# Antibody variants against a FeoA-like protein

The target is a ferrous iron transporter FeoA-like domain-containing protein from Thermofilaceae, possibly a single domain of it.

Target sequence: MALSNRIPLLFAKPGSRVKVISFEGGRGSMRRLFELGVVPGEELRVVFNNAGPIVVERSGTRIAIGRGLAARIIVEVIE

Starting antibody Fv: VH: EVQLQQSGTVLARPGTSVKMSCKASGYNFTKYSIHWVKQRPGQGLEWIGSIFPYYGYLNYKQKFKGKAKLTAVTSASTAYMEVNSLTNEDSAVYYCTRDDSREGRAYWGQGTLVTVSA VL: DIQMTQTTSSLSASLGDRVTIGCRASQDVINELNWYQQKPDGAVRLLIYYIDRLASGVPSRFSGSGSGTHFSLTISNLEQEDIGTYFCHQSLSLHTTFGSGTKLEIK

A model of the two together, with the target as the first chain:
Amino acid sequence: MALSNRIPLLFAKPGSRVKVISFEGGRGSMRRLFELGVVPGEELRVVFNNAGPIVVERSGTRIAIGRGLAARIIVEVIE
Amino acid sequence: EVQLQQSGTVLARPGTSVKMSCKASGYNFTKYSIHWVKQRPGQGLEWIGSIFPYYGYLNYKQKFKGKAKLTAVTSASTAYMEVNSLTNEDSAVYYCTRDDSREGRAYWGQGTLVTVSA
Amino acid sequence: DIQMTQTTSSLSASLGDRVTIGCRASQDVINELNWYQQKPDGAVRLLIYYIDRLASGVPSRFSGSGSGTHFSLTISNLEQEDIGTYFCHQSLSLHTTFGSGTKLEIK
């Protein structure tokens, strides 16, 4: 959406549903995210976000994402 | 119905600050970002920044960091923008806006005219 | 920041005409390309989002197209109410940007 509800994944709270919009990082990080299925258009549910890795759920599968990567994943909050 | 009501016209002197408001109604204020947009006379739209109250997330265009300050008062469903150290370049209409991606709709305030003159 | 270029600053056309407004992004914006309309009184509305999706309440004579870095807005039967300025906009990055605008006038 145009001027919308977008934040870095790092800021998302448990229980939020988000859609991946873009990634602001290098190709190695992009490849890693692609292999995990964290690509533009994917919907994620944030399960856990505290001092460590951010845990998201994609189609029933839980994925742990380091905070450095999470700061570079742009998401739109949909719930 | 969703509405964004902005504060009235401001006539200001150079070197002072102005704080304008954007009062939201008709939706859950904290769950949506409020974006601010500047338009100088005869010019295009320029994005300033946004505030997402629920997440405590502030996002500014680089040129407006330190120049504009975005805040929100959740209990009043109101977003604010303060522009400091005013110059003639700050004379503009300032809009607040919020999108709704589920309905494919944007909501814009009516704009606040700020005129800076000596 | 991603720069959005609208090389045509103003455009005159007749009622009933088919009008096309162009927009170029400084880098691939994928599908994050939107169009806004500003009426002469200053009111702004979203026309098109995600390249080609009509916003709520927008007539079907408006359409969007393009991909990558080149995009177009088309009005297929120009009406008097279509007077205004049209801005393209990218929302791919957190620092979103507008094009400079194309003013549409009716002869």

Numbering is sequential along each chain. Antibody residues are marked heavy or light, and all others are the target's. Every structure and outcome here is computed, and none has been tested experimentally.

The target's N-terminal tail, Met1 to Asn5, lies between the two antibody chains. Heavy CDR2 aromatics cover a patch around Ile7, Phe11 and Val77, while light Glu32 forms a salt bridge with Arg6.

## 1. Heavy Phe52Tyr + heavy Arg102Met

Heavy Phe52 rests against Asn5, Ile7 and Val77, and heavy Arg102 hydrogen-bonds to the Ile78 backbone. The calculation disfavors this variant relative to the start. Tyrosine keeps the same neighbors, while methionine only touches Ile78. The lost bond or a poorly accommodated hydroxyl may be responsible.

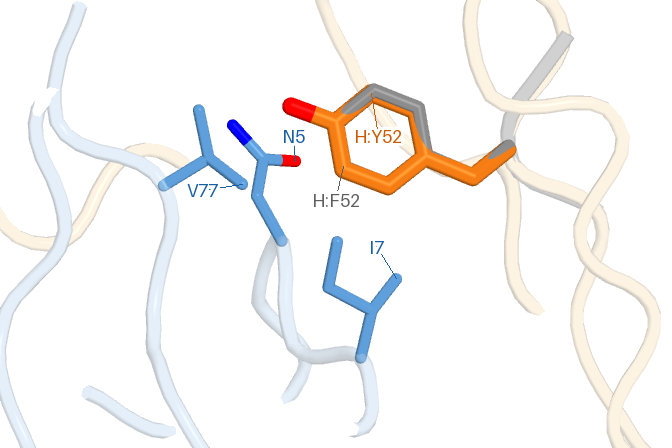
Heavy Phe52Tyr near Asn5, Ile7 and Val77, with the old side chain gray, the new one orange and target residues blue. These views use one predicted model apiece and draw its polar contacts as dashes; the description keeps to bonds found in a majority of the models.

## 2. Heavy Tyr57Glu + light Ser91Lys

Heavy Tyr57 covers Ile7, Pro8 and Phe11; light Ser91 touches Ala2 and bonds through its backbone to Arg6. By the model, binding becomes far less likely. No reliable pose emerges, though placing charges against nonpolar surfaces is a plausible cause.

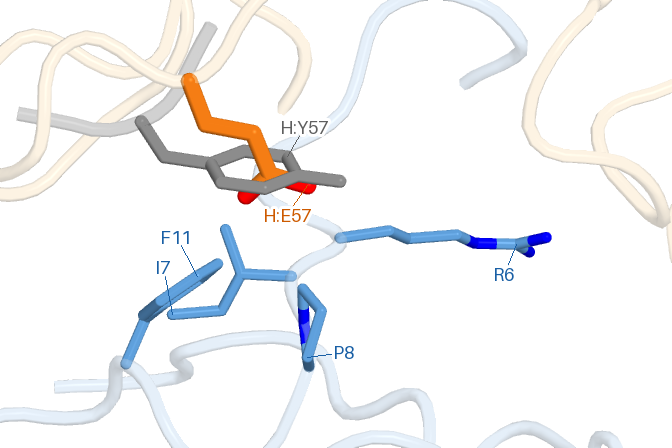
Heavy Tyr57Glu with Arg6, Ile7, Pro8 and Phe11.

## 3. Heavy Tyr54Phe + heavy Arg98Met

Heavy Tyr54 lies against Lys13 and bonds to it through its backbone; heavy Arg98 grazes Leu3. The prediction is essentially unchanged, so the start remains the current lead. Phenylalanine retains the packing without the bond, and methionine meets Ser4. Heavy CDR1 backbone bonds shift from Asn5 to Ser4, perhaps an even trade.

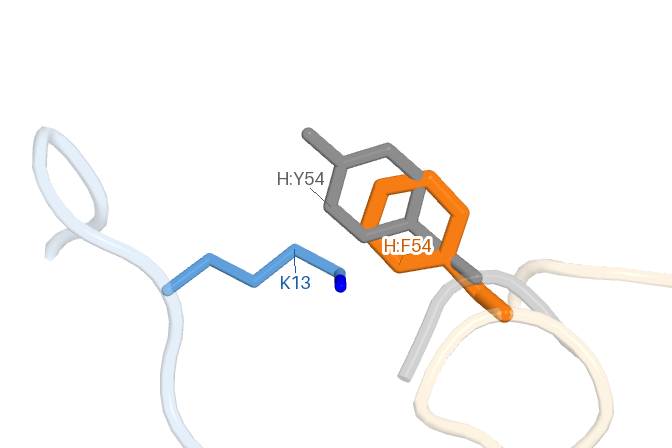
Heavy Tyr54Phe beside Lys13.

## 4. Heavy Gly104His + light Ile30Arg

Heavy Gly104 scarcely reaches Met1, and light Ile30 has no stable contact. The calculation favors the pair, which becomes the current lead. Arginine bonds to the Ile21 backbone and leans on Pro40, while histidine stays marginal. Arginine's longer reach probably helps, although neither change is tested alone.

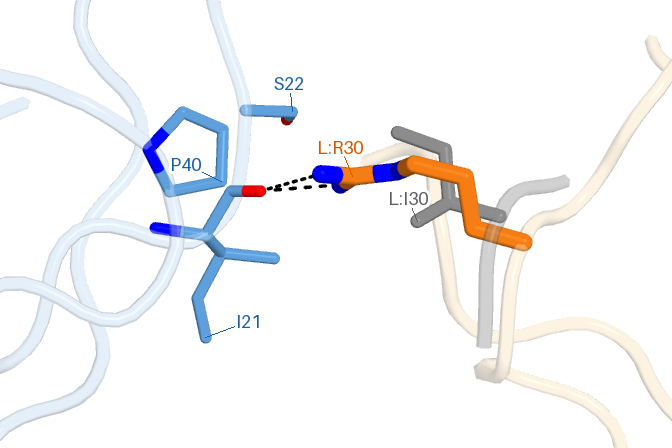
Light Ile30Arg with Ile21, Ser22 and Pro40.

## 5. Heavy Tyr55Trp + heavy His104Ile

Heavy Tyr55 contacts Ile7, Ala12, Lys13 and Val77 and bonds to Ser16; heavy His104 brushes Met1. This variant is less likely to bind, by the model. Tryptophan covers the same patch without the bond, and isoleucine stays peripheral. The larger ring may displace neighbors, since heavy Phe52 loses Ile7 and heavy Tyr54 loses Lys13.

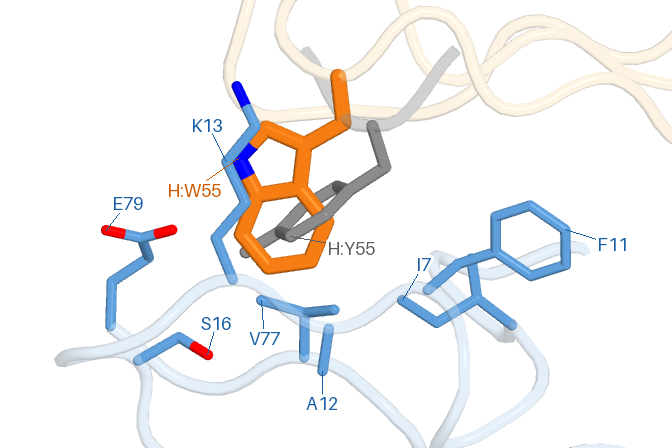
Heavy Tyr55Trp among Ile7, Ala12, Lys13, Ser16 and Val77.

## 6. Heavy Asp99Ser + light Glu32Pro

Heavy Asp99 touches Met1 and Leu3 and bonds to the Ala2 and Leu3 backbone; light Glu32 pairs with Arg6. The changes are disfavored by the calculation. Serine turns toward Ser4 and bonds to Asn5, while proline hardly reaches Arg6. Losing the salt bridge, along with light Arg30's contacts, may explain the decline.

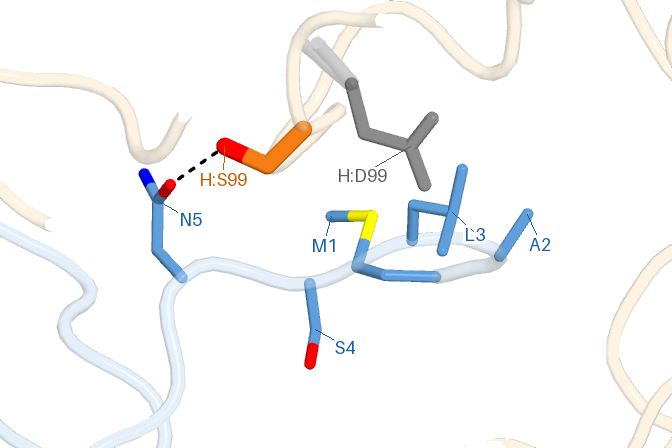
Heavy Asp99Ser along Met1 to Asn5.

## 7. Light Glu32Lys + light Leu92His

Light Glu32 pairs with Arg6, and light Leu92 holds Ser22 by packing and a backbone bond. The model rates binding less likely. Lysine settles against Ile21, and histidine keeps only the backbone bond. Again the salt bridge and light Arg30's contacts vanish, suggesting that an acid suits this positively charged neighborhood.

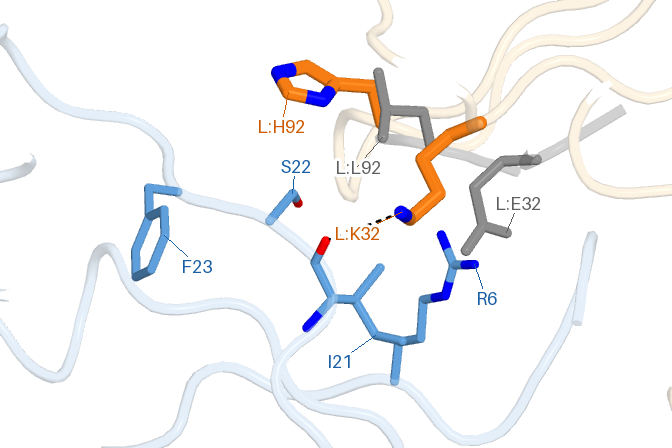
Light Glu32Lys + light Leu92His with Arg6, Ile21 and Ser22.

## 8. Heavy Tyr32Arg + light Tyr49Lys

Heavy Tyr32 skims Asn5, while light Tyr49 sits against Met1. The calculation disfavors this pair. Both new side chains make only faint contact, and light Tyr50 loses its bond to the Met1 backbone. An aromatic face probably shelters methionine better than lysine does.

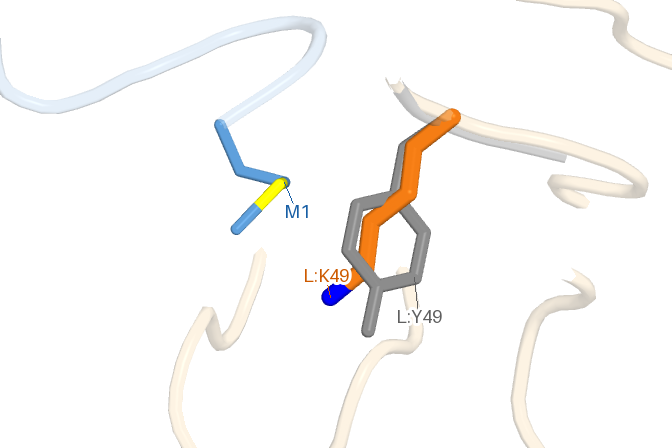
Light Tyr49Lys beside Met1.

## 9. Heavy Tyr54His + light Ser91His

Heavy Tyr54 engages Lys13, and light Ser91 meets Ala2 and Arg6. Binding is less likely, according to the model. Heavy His54 preserves its contacts, and light His91 adds bonds to Arg6 and the Met1 backbone, but light His89 loses Ala2. Crowding around the tail may outweigh the extra bonds.

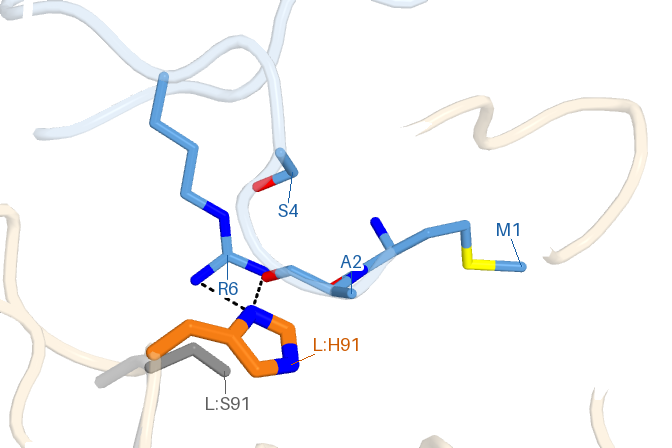
Light Ser91His with Met1, Ala2, Ser4 and Arg6.

## 10. Heavy Tyr54Glu + heavy Tyr55Glu

Both tyrosines touch Lys13, and heavy Tyr55 also spans Ile7, Ala12, Ser16 and Val77. The variant is disfavored by the calculation. Each glutamate makes a backbone-mediated bond with Lys13, but neither forms a salt bridge. Heavy Glu55 gives up Ile7, Ser16 and Val77, apparently without adequate compensation.

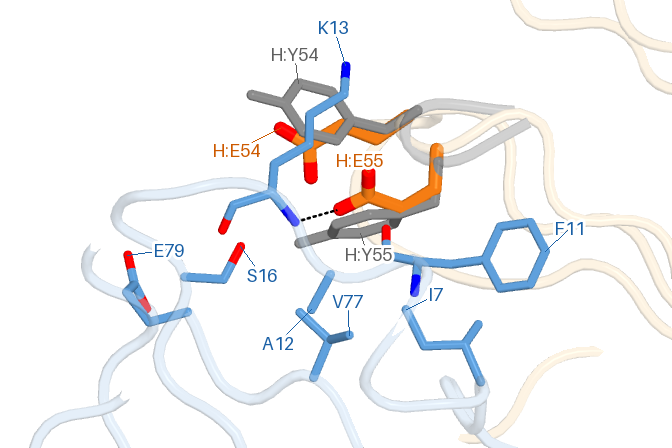
Heavy Tyr54Glu + heavy Tyr55Glu with Ile7, Lys13, Ser16 and Val77.

## 11. Heavy Arg98Val + light Tyr49Arg

Heavy Arg98 only grazes Leu3, whereas light Tyr49 supports Met1. By the model, this variant is less likely to bind. Valine makes no lasting contact and arginine still lies against Met1, so the contacts leave the result unexplained.

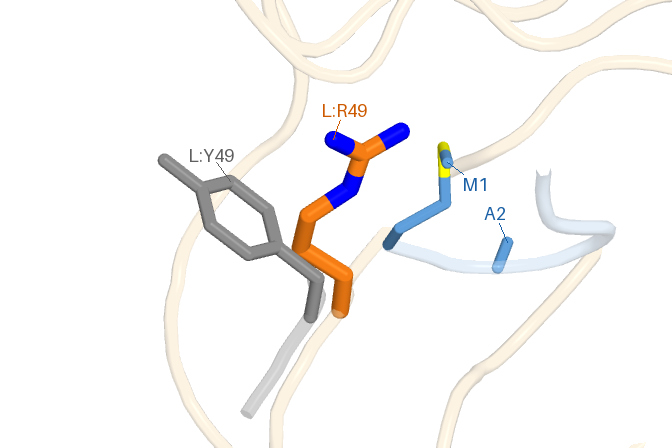
Light Tyr49Arg near Met1 and Ala2.

## 12. Heavy Tyr55Ser + heavy Ser101Phe

Heavy Tyr55 covers the Ile7 patch and bonds to Ser16; heavy Ser101 touches Met1. The calculation strongly disfavors the combination. Heavy Ser55 hardly reaches the target, and heavy Tyr54 takes over Ile7 and Ser16. Phenylalanine meets Met1 and Ala2, but heavy Ser33 and heavy His35 lose their tail bonds. Disturbing both regions together may explain the large drop.

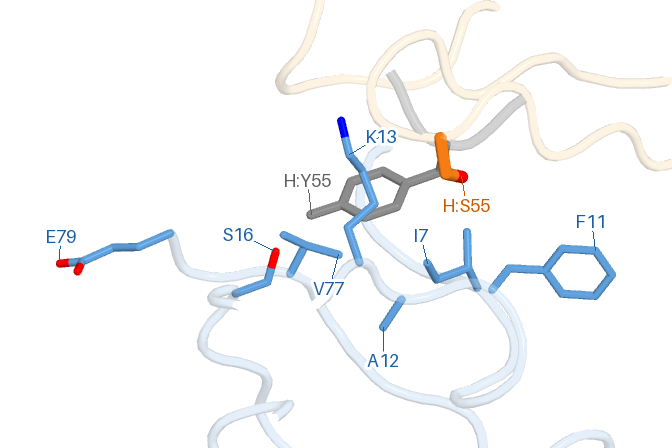
Heavy Tyr55Ser with Ile7, Phe11, Lys13 and Ser16.

## 13. Heavy Gly56Asp + heavy Asp99Val

Heavy Gly56 brushes Phe11, and heavy Asp99 bonds to the tail's backbone. The model finds this variant more likely to bind, making it the current lead. Valine trades those bonds for packing across Met1, Leu3 and Ser4, while heavy Asp56 remains marginal. Heavy Ser101 bonds to Glu76, heavy His104 meets Met1, and light Leu46 meets Ala2. The tail may fit more snugly, but either change could be responsible.

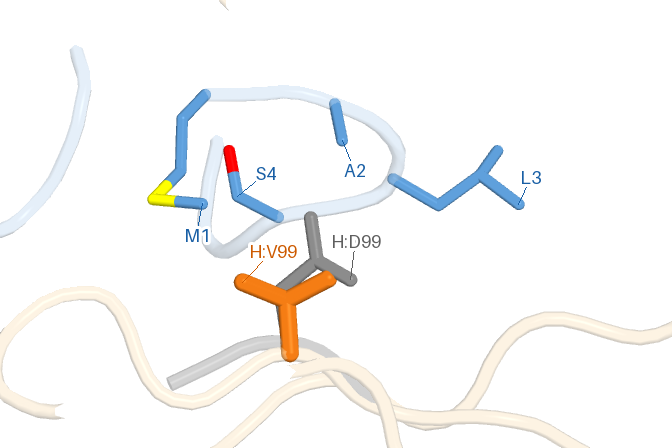
Heavy Asp99Val along Met1 to Ser4.

## 14. Heavy Val99Asp + heavy Glu103Lys

Heavy Val99 lines the tail, and heavy Glu103 has no persistent target partner. The calculation shows no clear preference, and the current lead stands. Aspartate recovers its bonds, the neighboring contacts just gained disappear, and lysine stays unengaged. Aspartate and valine may thus be comparable solutions, which cautions against crediting valine alone for the previous gain.

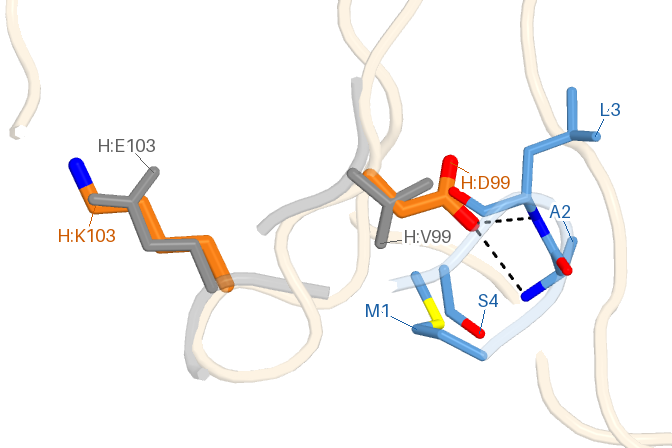
Heavy Val99Asp + heavy Glu103Lys with Met1 to Ser4.

## 15. Heavy Lys31Thr + heavy Tyr55Asn

Heavy Lys31 skims Asn5, while heavy Tyr55 spans the Ile7 patch. Modeled binding is about as likely as before, so neither change is kept. Asparagine touches Phe11 and bonds to its backbone, and threonine's backbone bonds to Asn5. New heavy CDR1 bonds to Lys13 and Ile78 may offset the missing ring.

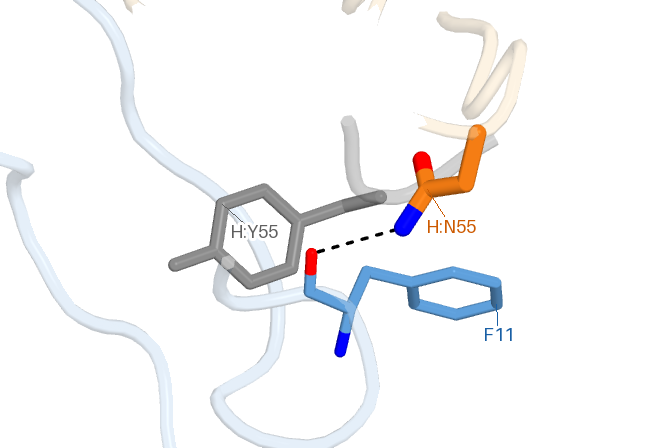
Heavy Tyr55Asn near Phe11, with the old binder overlaid on the new pose.

## 16. Heavy Ser101Gln + light His95Gln

Heavy Ser101 touches Met1 and bonds to Glu76; light His95 has no regular target contact. Favored by the calculation, this variant becomes the current lead. Heavy Gln101 lies against Met1 and Glu76 and bonds to Asn5 and the Val77 backbone, while light Gln95 stays unengaged. Bridging the tail to the target's folded body plausibly helps, though the changes are not separated.

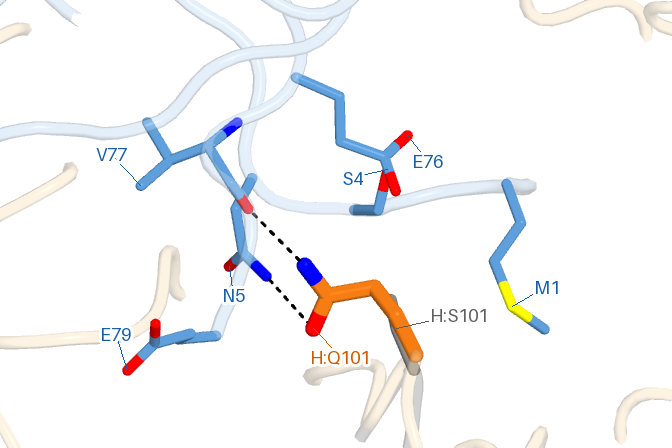
Heavy Ser101Gln with Met1, Asn5, Glu76 and Val77.

## The final design

Variant 16 is the best overall and is far more likely to bind than the start, by the model. It carries heavy Gly56Asp + Asp99Val + Ser101Gln + Gly104His and light Ile30Arg + His95Gln, and its interface is confidently predicted.

Final sequence: VH: EVQLQQSGTVLARPGTSVKMSCKASGYNFTKYSIHWVKQRPGQGLEWIGSIFPYYDYLNYKQKFKGKAKLTAVTSASTAYMEVNSLTNEDSAVYYCTRVDQREHRAYWGQGTLVTVSA VL: DIQMTQTTSSLSASLGDRVTIGCRASQDVRNELNWYQQKPDGAVRLLIYYIDRLASGVPSRFSGSGSGTHFSLTISNLEQEDIGTYFCHQSLSLQTTFGSGTKLEIK

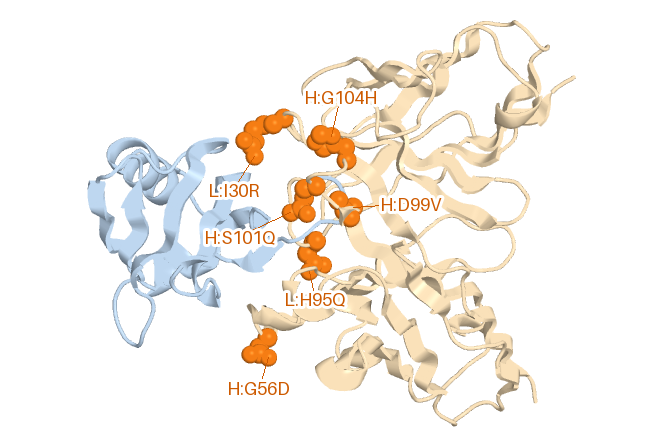
The final complex, with the target pale blue, the binder pale orange and side chains that differ from the start as orange spheres.

## What this target wants

The predictions favor enclosing the N-terminal tail, with tyrosine at light 49, a small residue at light 91, and valine or aspartate at heavy 99. Around it, they favor an acid at light 32 facing Arg6, and long hydrogen-bond donors that reach target backbone: glutamine at heavy 101 and arginine at light 30.

Aromatics at heavy 52, 55 and 57 carry the Ile7 patch, although asparagine at heavy 55 is tolerated alongside heavy Thr31. The calculation disfavors variants that put charges at heavy 55, heavy 57 or light 49, enlarge light 91, or remove the Arg6 salt bridge. Because all changes come in pairs, each single-position preference remains an inference.